# Shaping an antibody Fv against an ACT domain-containing protein

Target, from the ACT domain-containing protein of Sphingobacteriales bacterium 44-61: MKDLTAEVIKKSCAFVLQISDPGDTLRRLAMFFQDRHIIIDNLSMHRFRSGEAMLIIHCQVEKDRVGRTVQLLEELGGIIELEMLK

Starting Fv: VH: EVQLLESGGGLVQPGGSLRLSCAASGFTFSDYNMAWVRQAPGKGLEWVSLLDKDGSEAYYADSVKGRFTISRDNSKNTLFLQMNRLRVEDTAVYFCVRADEELFFSFDLWGRGTLVTVSS VL: DIQMTQSPSTLSASVGDRVTMTCRASQTIFKQLAWYQQKPGKAPKLLIYQAKDLASGIPSRFSGSGSGTEFTLTISSLQPDDVATYYCQQTKRGYTFGLGTKVEIK

Computed backbone of the complex, before any changes:
């Protein structure tokens, strides 16, 4: 069990996503991060003529929750591909 | 030495119950998700259950849902599997497994297994 | 549940051969795939996680590739020590295994 008074170690994460329905998917992503109290440091989006978009999100995630966070992101509707930059 | 050691296997009749234990040593048990995987004789691997590091979320394969309960006692470095309403098809070697979240829940440490036989 | 299909079920090759085996998921699992090696009478051993990342202590002749629904494990030069059954496992939702590919030497 983790000590409740210990500093939570954060990891800088960069997620590269290919998304469908960018407006709706972006709303779901914003809610996902807000619900987990993950502050987005930077967000970049490029919309393609196909109607899809590429999205890059920089944020700080608790180190011991990165794997679960990726699992849950992959359950959101509208994500076609997801890559975490190292 | 880093190891997992299962116990509690044996022979039980259909409809019976059995409780498996897994003792962990050589690592900080409370930092890791834990799981059970079974293997029927001559068959492949079948995931049974996974439990989060603090015991707050449990996940089950459909074949055991409602009959098996995974739990842990982090103060005793022990993982448990309570198996109720056992069936012949539950006959298998049961492995205790560490699921490392930094390895994206891959199973990086396995015990030797304990045999459960369900037979009339 | 996400189903995992492995092929072939049995594979025979000579020492030194390049060996490939495949794993297919019933729906996208992104890169949430692990590969395991199991020798008779032994517990499985983790080879690869996240489709392509080599686990600690695993020889570089093992490699993985793929994403989405199609994945491949490759042994670049088969060795006698590689005789085993190989399992893929998805780790996206649930943690289901394929049925395995048994690798034998001719």
């Amino acid at each position: 069990m983790k000590d409740l008074t210990a500093e939570v170690i954060k990891k800088s994460c960069a997620f590269v996503l290919q998304i469908s329905d960018p407006g709706d998917t972006l709303r779901r992503l914003a809610m996902f991060f807000q619900d987990r109290h993950i502050i987005i440091d930077n967000l970049s989006m490029h919309r393609f003529r196909s109607g899809e978009a590429m999205l890059i999100i920089h944020c700080q995630v608790e180190k011991d929750r990165v794997g679960r966070t990726v699992q849950l992101l992959e359950e959101l509707g509208g994500i076609i591909e997801l890559e975490m930059l190292k | 030495e880093v190891q997992l050691l299962e116990s509690g296997g044996g022979l039980v009749q259909p409809g019976g119950s059995l409780r498996l234990s897994c003792a962990a040593s050589g690592f900080t048990f409370s930092d890791y998700n834990m799981a059970w995987v079974r293997q029927a004789p001559g068959k492949g691997l079948e995931w049974v259950s996974l439990l989060d590091k603090d015991g707050s979320e449990a996940y089950y394969a459909d074949s055991v849902k409602g009959r098996f309960t995974i739990s842990r006692d982090n103060s005793k470095n022990t993982l448990f599997l309570q198996m109720n309403r056992l069936r012949v098809e539950d006959t298998a070697v049961y492995f205790c497994v560490r699921a490392d979240e930094e390895l994206f829940f891959s199973f990086d440490l396995w015990g030797r297994g304990t045999l459960v036989t369900v037979s009339s | 549940d996400i189903q995992m299909t492995q092929s072939p079920s049995t594979l025979s090759a000579s020492v030194g051969d390049r060996v490939t085996m495949t794993c297919r998921a019933s729906q996208t699992i992104f890169k949430q795939l692990a590969w395991y090696q199991q020798k008779p009478g032994k517990a499985p051993k983790l080879l690869i996680y996240q489709a392509k990342d080599l686990a600690s202590g695993i020889p570089s002749r093992f490699s993985g590739s793929g994403s989405g629904t199609e994945f491949t494990l490759t042994i670049s030069s088969l060795q006698p020590d590689d005789v085993a059954t190989y399992y893929c496992q998805q780790t996206k939702r649930g943690y289901t295994f394929g049925l395995g590919t048994k690798v034998e030497i001719k």

Binder residues are marked HC (heavy chain) or LC (light chain), and numbering is sequential along each chain. The site spans a target helix from Val66 to Glu75, the loop before it, and a strand from Ile80 to Met84, mixing charged side chains with nonpolar ones.

All structures and outcomes here are computed by prediction, not measured. Each trial alters the best design so far, called the incumbent.

## Trial 1

Q: Say we put tyrosine in place of LC Lys31 and phenylalanine in place of LC Asp53. Gain, loss, or no real change in predicted binding?

A: A large loss. The original residues form salt bridges with target Glu83 and Lys86, respectively. Neutral rings cannot supply those charges, a plausible cause, though the variant has no reliable pose to inspect.

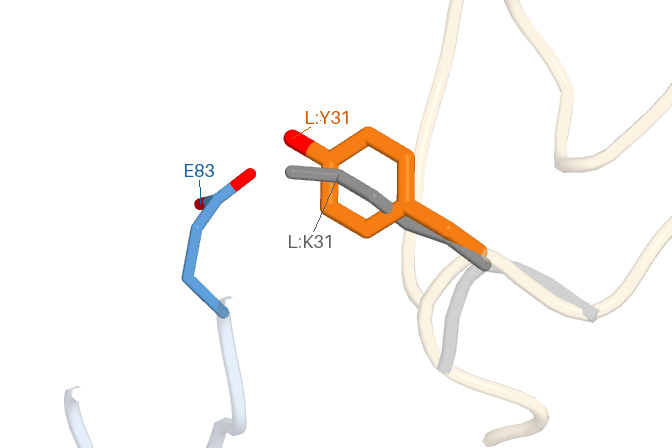
Tyrosine (orange) in place of LC Lys31 (gray), overlaid on the earlier pose, with target Glu83 (blue). The close-ups each come from a single predicted structure, whose polar contacts are dashed; the text counts only contacts that most of the models share.

## Trial 2

Q: Does arginine in place of LC Lys31 weaken predicted binding?

A: No, it looks unaffected. Arginine keeps the salt bridge to target Glu83 and also rests against that residue. Either positive side chain seems to serve, and the incumbent keeps lysine.

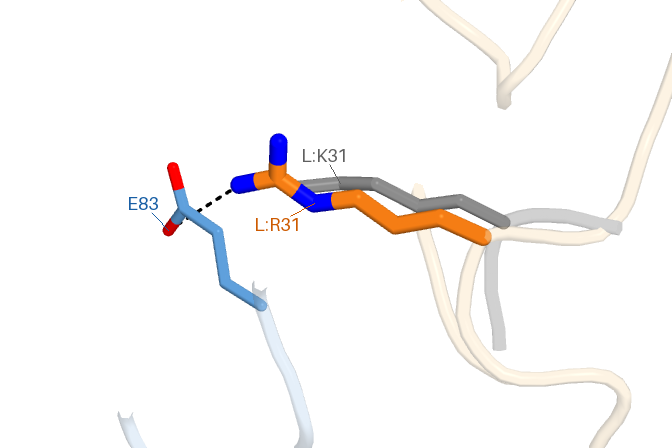
Arginine in place of LC Lys31, with target Glu83.

## Trial 3

Q: With glutamine in place of HC Phe105 and tryptophan in place of LC Tyr95, is the variant predicted to outperform the incumbent?

A: No, it underperforms badly and cannot be placed with confidence. HC Phe105 lies against target Gly67, Arg68 and Gln71, while LC Tyr95 hydrogen-bonds to that same glutamine. Added polarity at one position, or extra bulk and a missing hydroxyl at the other, could disturb this fit.

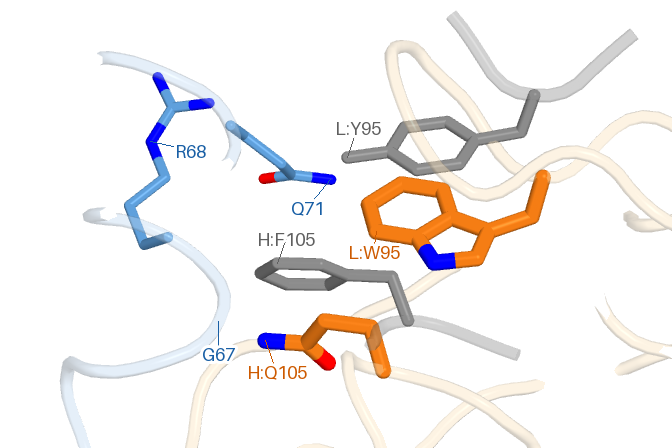
Glutamine in place of HC Phe105 and tryptophan in place of LC Tyr95, with target Gly67, Arg68 and Gln71.

## Trial 4

Q: Say we put tyrosine in place of both HC Leu50 and LC Thr91. Gain, loss, or no real change in predicted binding?

A: A large loss, with no dependable pose. HC Leu50 only grazes target Arg68, and LC Thr91 hydrogen-bonds through its backbone to target Gln71. One or both positions may lack room for a ring.

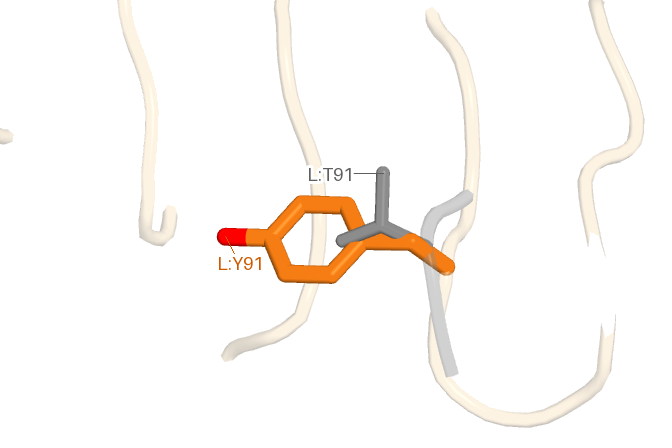
Tyrosine in place of LC Thr91, overlaid on the earlier pose.

## Trial 5

Q: Does leucine in place of HC Phe105 weaken predicted binding?

A: No, it strengthens it, and this variant becomes the incumbent. Leucine in CDR-H3 still covers target Gly67 and Gln71 but leaves Arg68. Nearby, HC Tyr59 gains a hydrogen bond to target Arg68, and HC Lys53 trades a bond to the backbone of target Asp64 for a salt bridge. HC Glu101 shifts its packing toward that aspartate. A smaller, still nonpolar side chain may let the loops settle better against the helix.

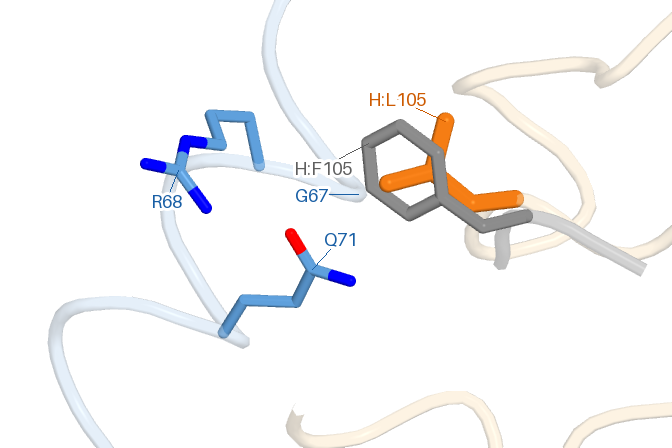
Leucine in place of HC Phe105, with target Gly67, Arg68 and Gln71.

## Trial 6

Q: Is the variant with glutamine in place of LC Thr91 predicted to outperform the incumbent?

A: No, it underperforms. Its backbone still bonds to target Gln71, but LC Phe30 loses contact with target Leu82. The longer side chain may displace its neighbours.

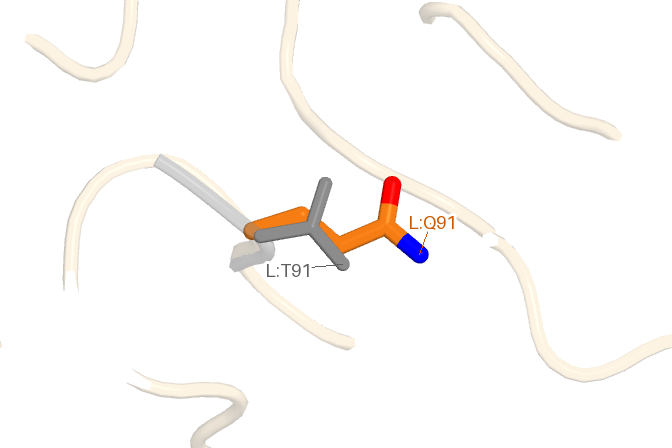
Glutamine in place of LC Thr91.

## Trial 7

Q: Say we put aspartate in place of HC Glu101 and arginine in place of LC Lys92. Gain, loss, or no real change in predicted binding?

A: A loss. HC Glu101 hydrogen-bonds to the target backbone at Gly67 and Arg68, and aspartate extends this to Val66 and Arg65. LC Arg92 keeps the salt bridge to target Glu75, bonding to the backbone of target Glu74 where lysine leaned on that residue. These contacts do not explain the decline.

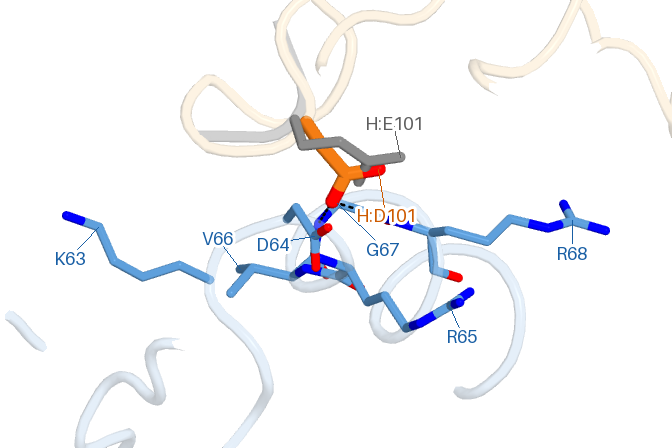
Aspartate in place of HC Glu101, with target Lys63 through Arg68.

## Trial 8

Q: Does tyrosine in place of LC Arg93 weaken predicted binding?

A: Yes, it does. This CDR-L3 arginine forms a salt bridge with target Glu75, which tyrosine merely brushes. The lost charge pairing is the likely cost.

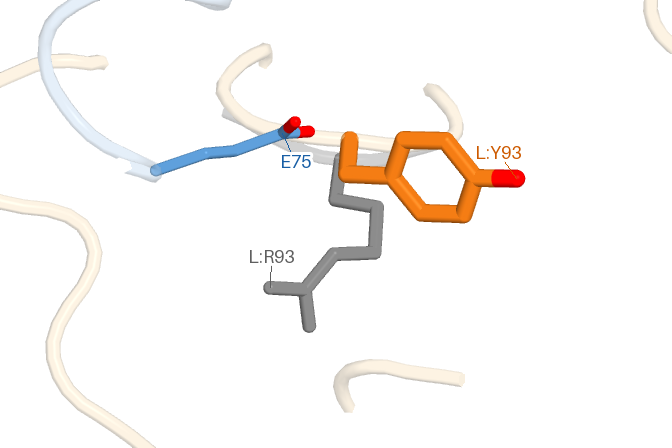
Tyrosine in place of LC Arg93, with target Glu75.

## Trial 9

Q: With arginine in place of HC Lys53 and tyrosine in place of LC Arg93, is the variant predicted to outperform the incumbent?

A: No, it underperforms. HC Arg53 keeps the salt bridge to target Asp64 and adds packing and a bond to its backbone, while remaining near the like charge of target Arg65. That apparently cannot offset losing the bridge from LC Arg93 to target Glu75.

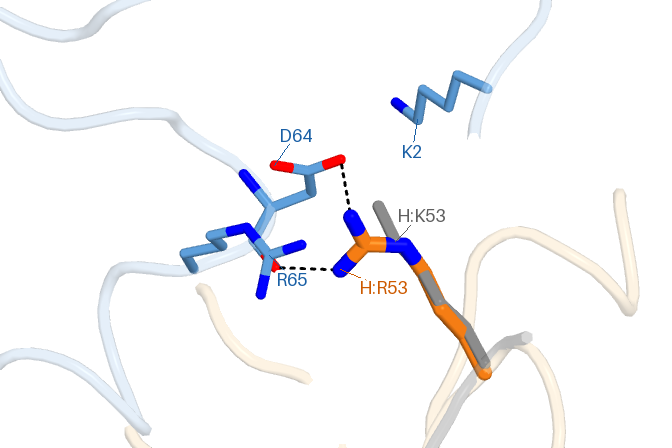
Arginine in place of HC Lys53, with target Lys2, Asp64 and Arg65.

## Trial 10

Q: Say we put serine in place of LC Phe30 and asparagine in place of LC Lys31. Gain, loss, or no real change in predicted binding?

A: A large loss. The CDR-L1 ring lies across target Glu74, Ile79, Glu81 and Leu82, whereas serine offers hydrogen bonds to Glu74 and the Leu82 backbone. Asparagine drops lysine's contact with target Glu83, and LC Lys92 loses its salt bridge. Small polar groups seem a poor substitute for this packing, though neither change is tested alone.

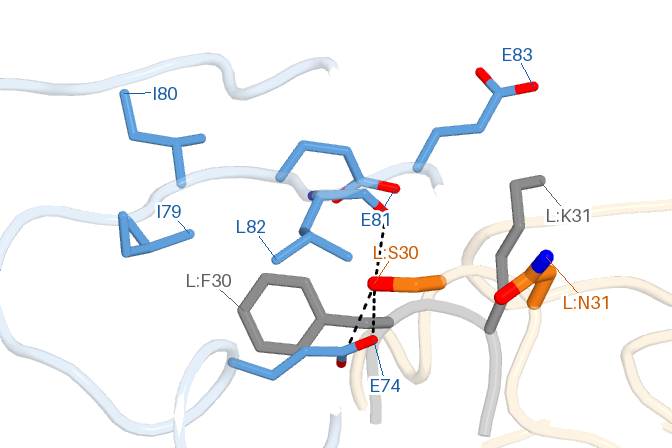
Serine in place of LC Phe30 and asparagine in place of LC Lys31, with target Glu74 and Ile79 through Glu83.

## Trial 11

Q: Do aspartate in place of HC Glu101 and histidine in place of HC Leu105 weaken predicted binding?

A: Yes, they do. Aspartate again bonds to the backbone at the start of the target helix. Histidine hydrogen-bonds to target Gln71 and meets Arg68, but gives up leucine's contact with Gly67. Either the shorter acid or the polar ring could be responsible.

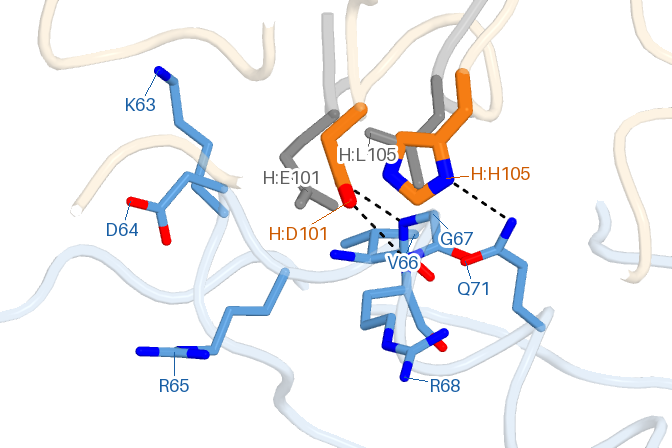
Aspartate in place of HC Glu101 and histidine in place of HC Leu105, with target Lys63 through Arg68 and Gln71.

## Trial 12

Q: Is the variant with histidine in place of HC Lys53 predicted to outperform the incumbent?

A: No, they perform alike, so lysine stays. Histidine scarcely reaches target Asp64, losing the salt bridge, but also removes a positive charge beside target Arg65. The effects may cancel.

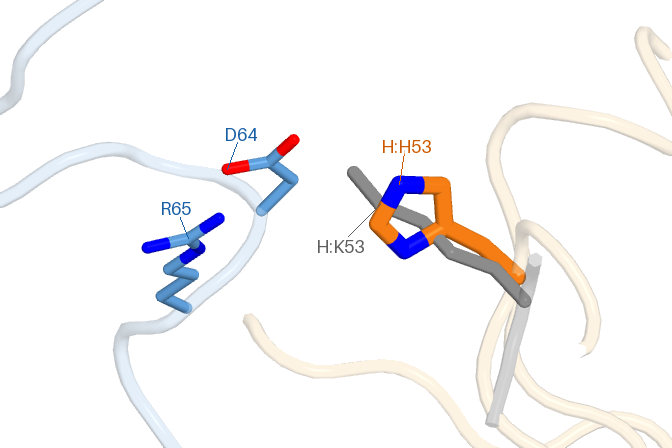
Histidine in place of HC Lys53, with target Asp64 and Arg65.

## Trial 13

Q: Say we put lysine in place of LC Phe30 and tyrosine in place of LC Gln32. Gain, loss, or no real change in predicted binding?

A: A large loss, leaving the pose uncertain. LC Phe30 spans the target's helix and strand, and LC Gln32 hydrogen-bonds to target Glu74. Lysine lacks the broad ring and tyrosine may crowd the helix, but their effects cannot be separated.

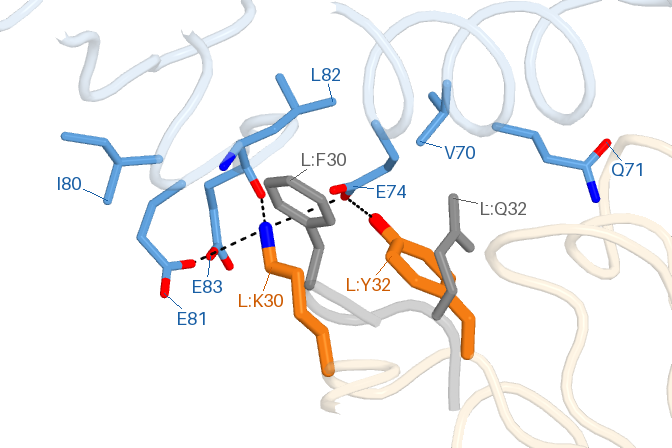
Lysine in place of LC Phe30 and tyrosine in place of LC Gln32, with target Val70, Gln71, Glu74 and Ile80 through Glu83.

## Trial 14

Q: Does tryptophan in place of LC Arg93 weaken predicted binding?

A: Yes, it does. The salt bridge to target Glu75 disappears, and tryptophan finds no lasting contact. As with tyrosine, aromatic bulk appears unable to replace the charge.

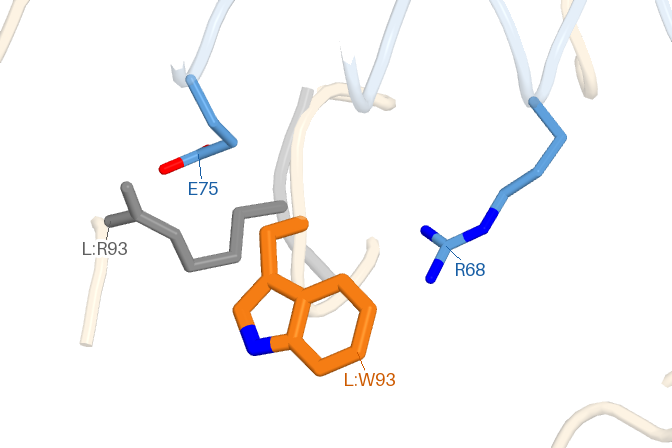
Tryptophan in place of LC Arg93, with target Arg68 and Glu75.

## Trial 15

Q: With arginine in place of both LC Gln32 and LC Lys92, is the variant predicted to outperform the incumbent?

A: Yes, it outperforms, and both changes are kept. Where glutamine hydrogen-bonded to target Glu74, LC Arg32 forms a salt bridge, also touching target Val70 and bonding to the Leu82 backbone. LC Arg92 retains the bridge to target Glu75 but no longer leans on Glu74. New salt bridges join LC Lys31 to target Glu81 and HC Glu102 to target Lys11. Extra positive charge plausibly suits the acidic patch around target Glu74, though the credit belongs to the pair.

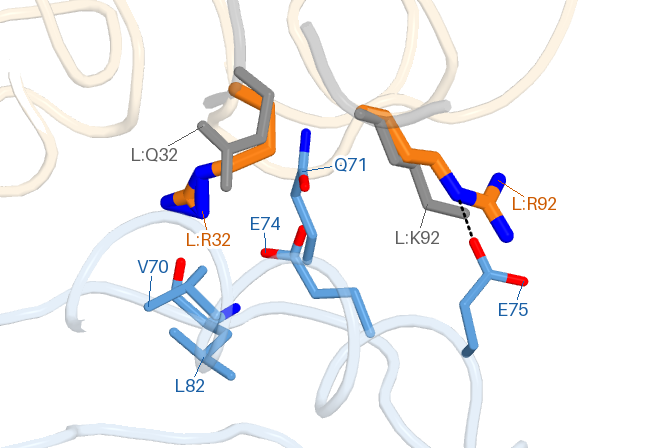
Arginine in place of LC Gln32 and LC Lys92, with target Val70, Gln71, Glu74, Glu75 and Leu82.

## The resulting design

The best design overall: VH: EVQLLESGGGLVQPGGSLRLSCAASGFTFSDYNMAWVRQAPGKGLEWVSLLDKDGSEAYYADSVKGRFTISRDNSKNTLFLQMNRLRVEDTAVYFCVRADEELFLSFDLWGRGTLVTVSS VL: DIQMTQSPSTLSASVGDRVTMTCRASQTIFKRLAWYQQKPGKAPKLLIYQAKDLASGIPSRFSGSGSGTEFTLTISSLQPDDVATYYCQQTRRGYTFGLGTKVEIK

It carries HC Leu105, LC Arg32 and LC Arg92, and is predicted to bind far better than the starting Fv.

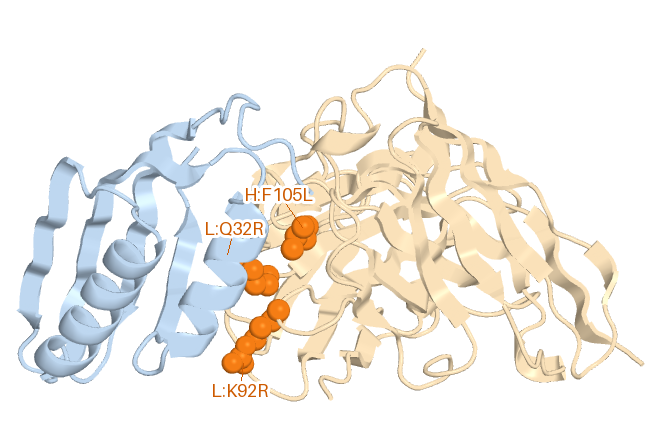
The final complex, with the target pale blue, the binder pale orange and the changed side chains as orange spheres.

## What this target wants

The predictions favor positive light-chain residues facing the target's glutamates: LC Arg32 at Glu74, LC Arg92 and LC Arg93 at Glu75, and lysine or arginine at LC position 31 near Glu83. Around them, the favored design keeps nonpolar packing, with LC Phe30 by target Ile79, HC Phe104 on target Val70 and Met84, and leucine in preference to phenylalanine at HC position 105.

It also keeps HC Glu101 bonded to the start of the target helix, HC Glu102 paired with target Lys11 and Lys63, and LC Tyr95 and the LC Thr91 backbone bonded to target Gln71. The salt bridge from HC Lys53 appears dispensable.

The predictions argue against aromatics at LC position 93 and larger side chains at LC position 91. Less firmly, since the evidence comes from paired changes, they discourage polar residues at LC position 30 or HC position 105, a shorter acid at HC position 101, and stripping the charges from LC positions 31 and 53.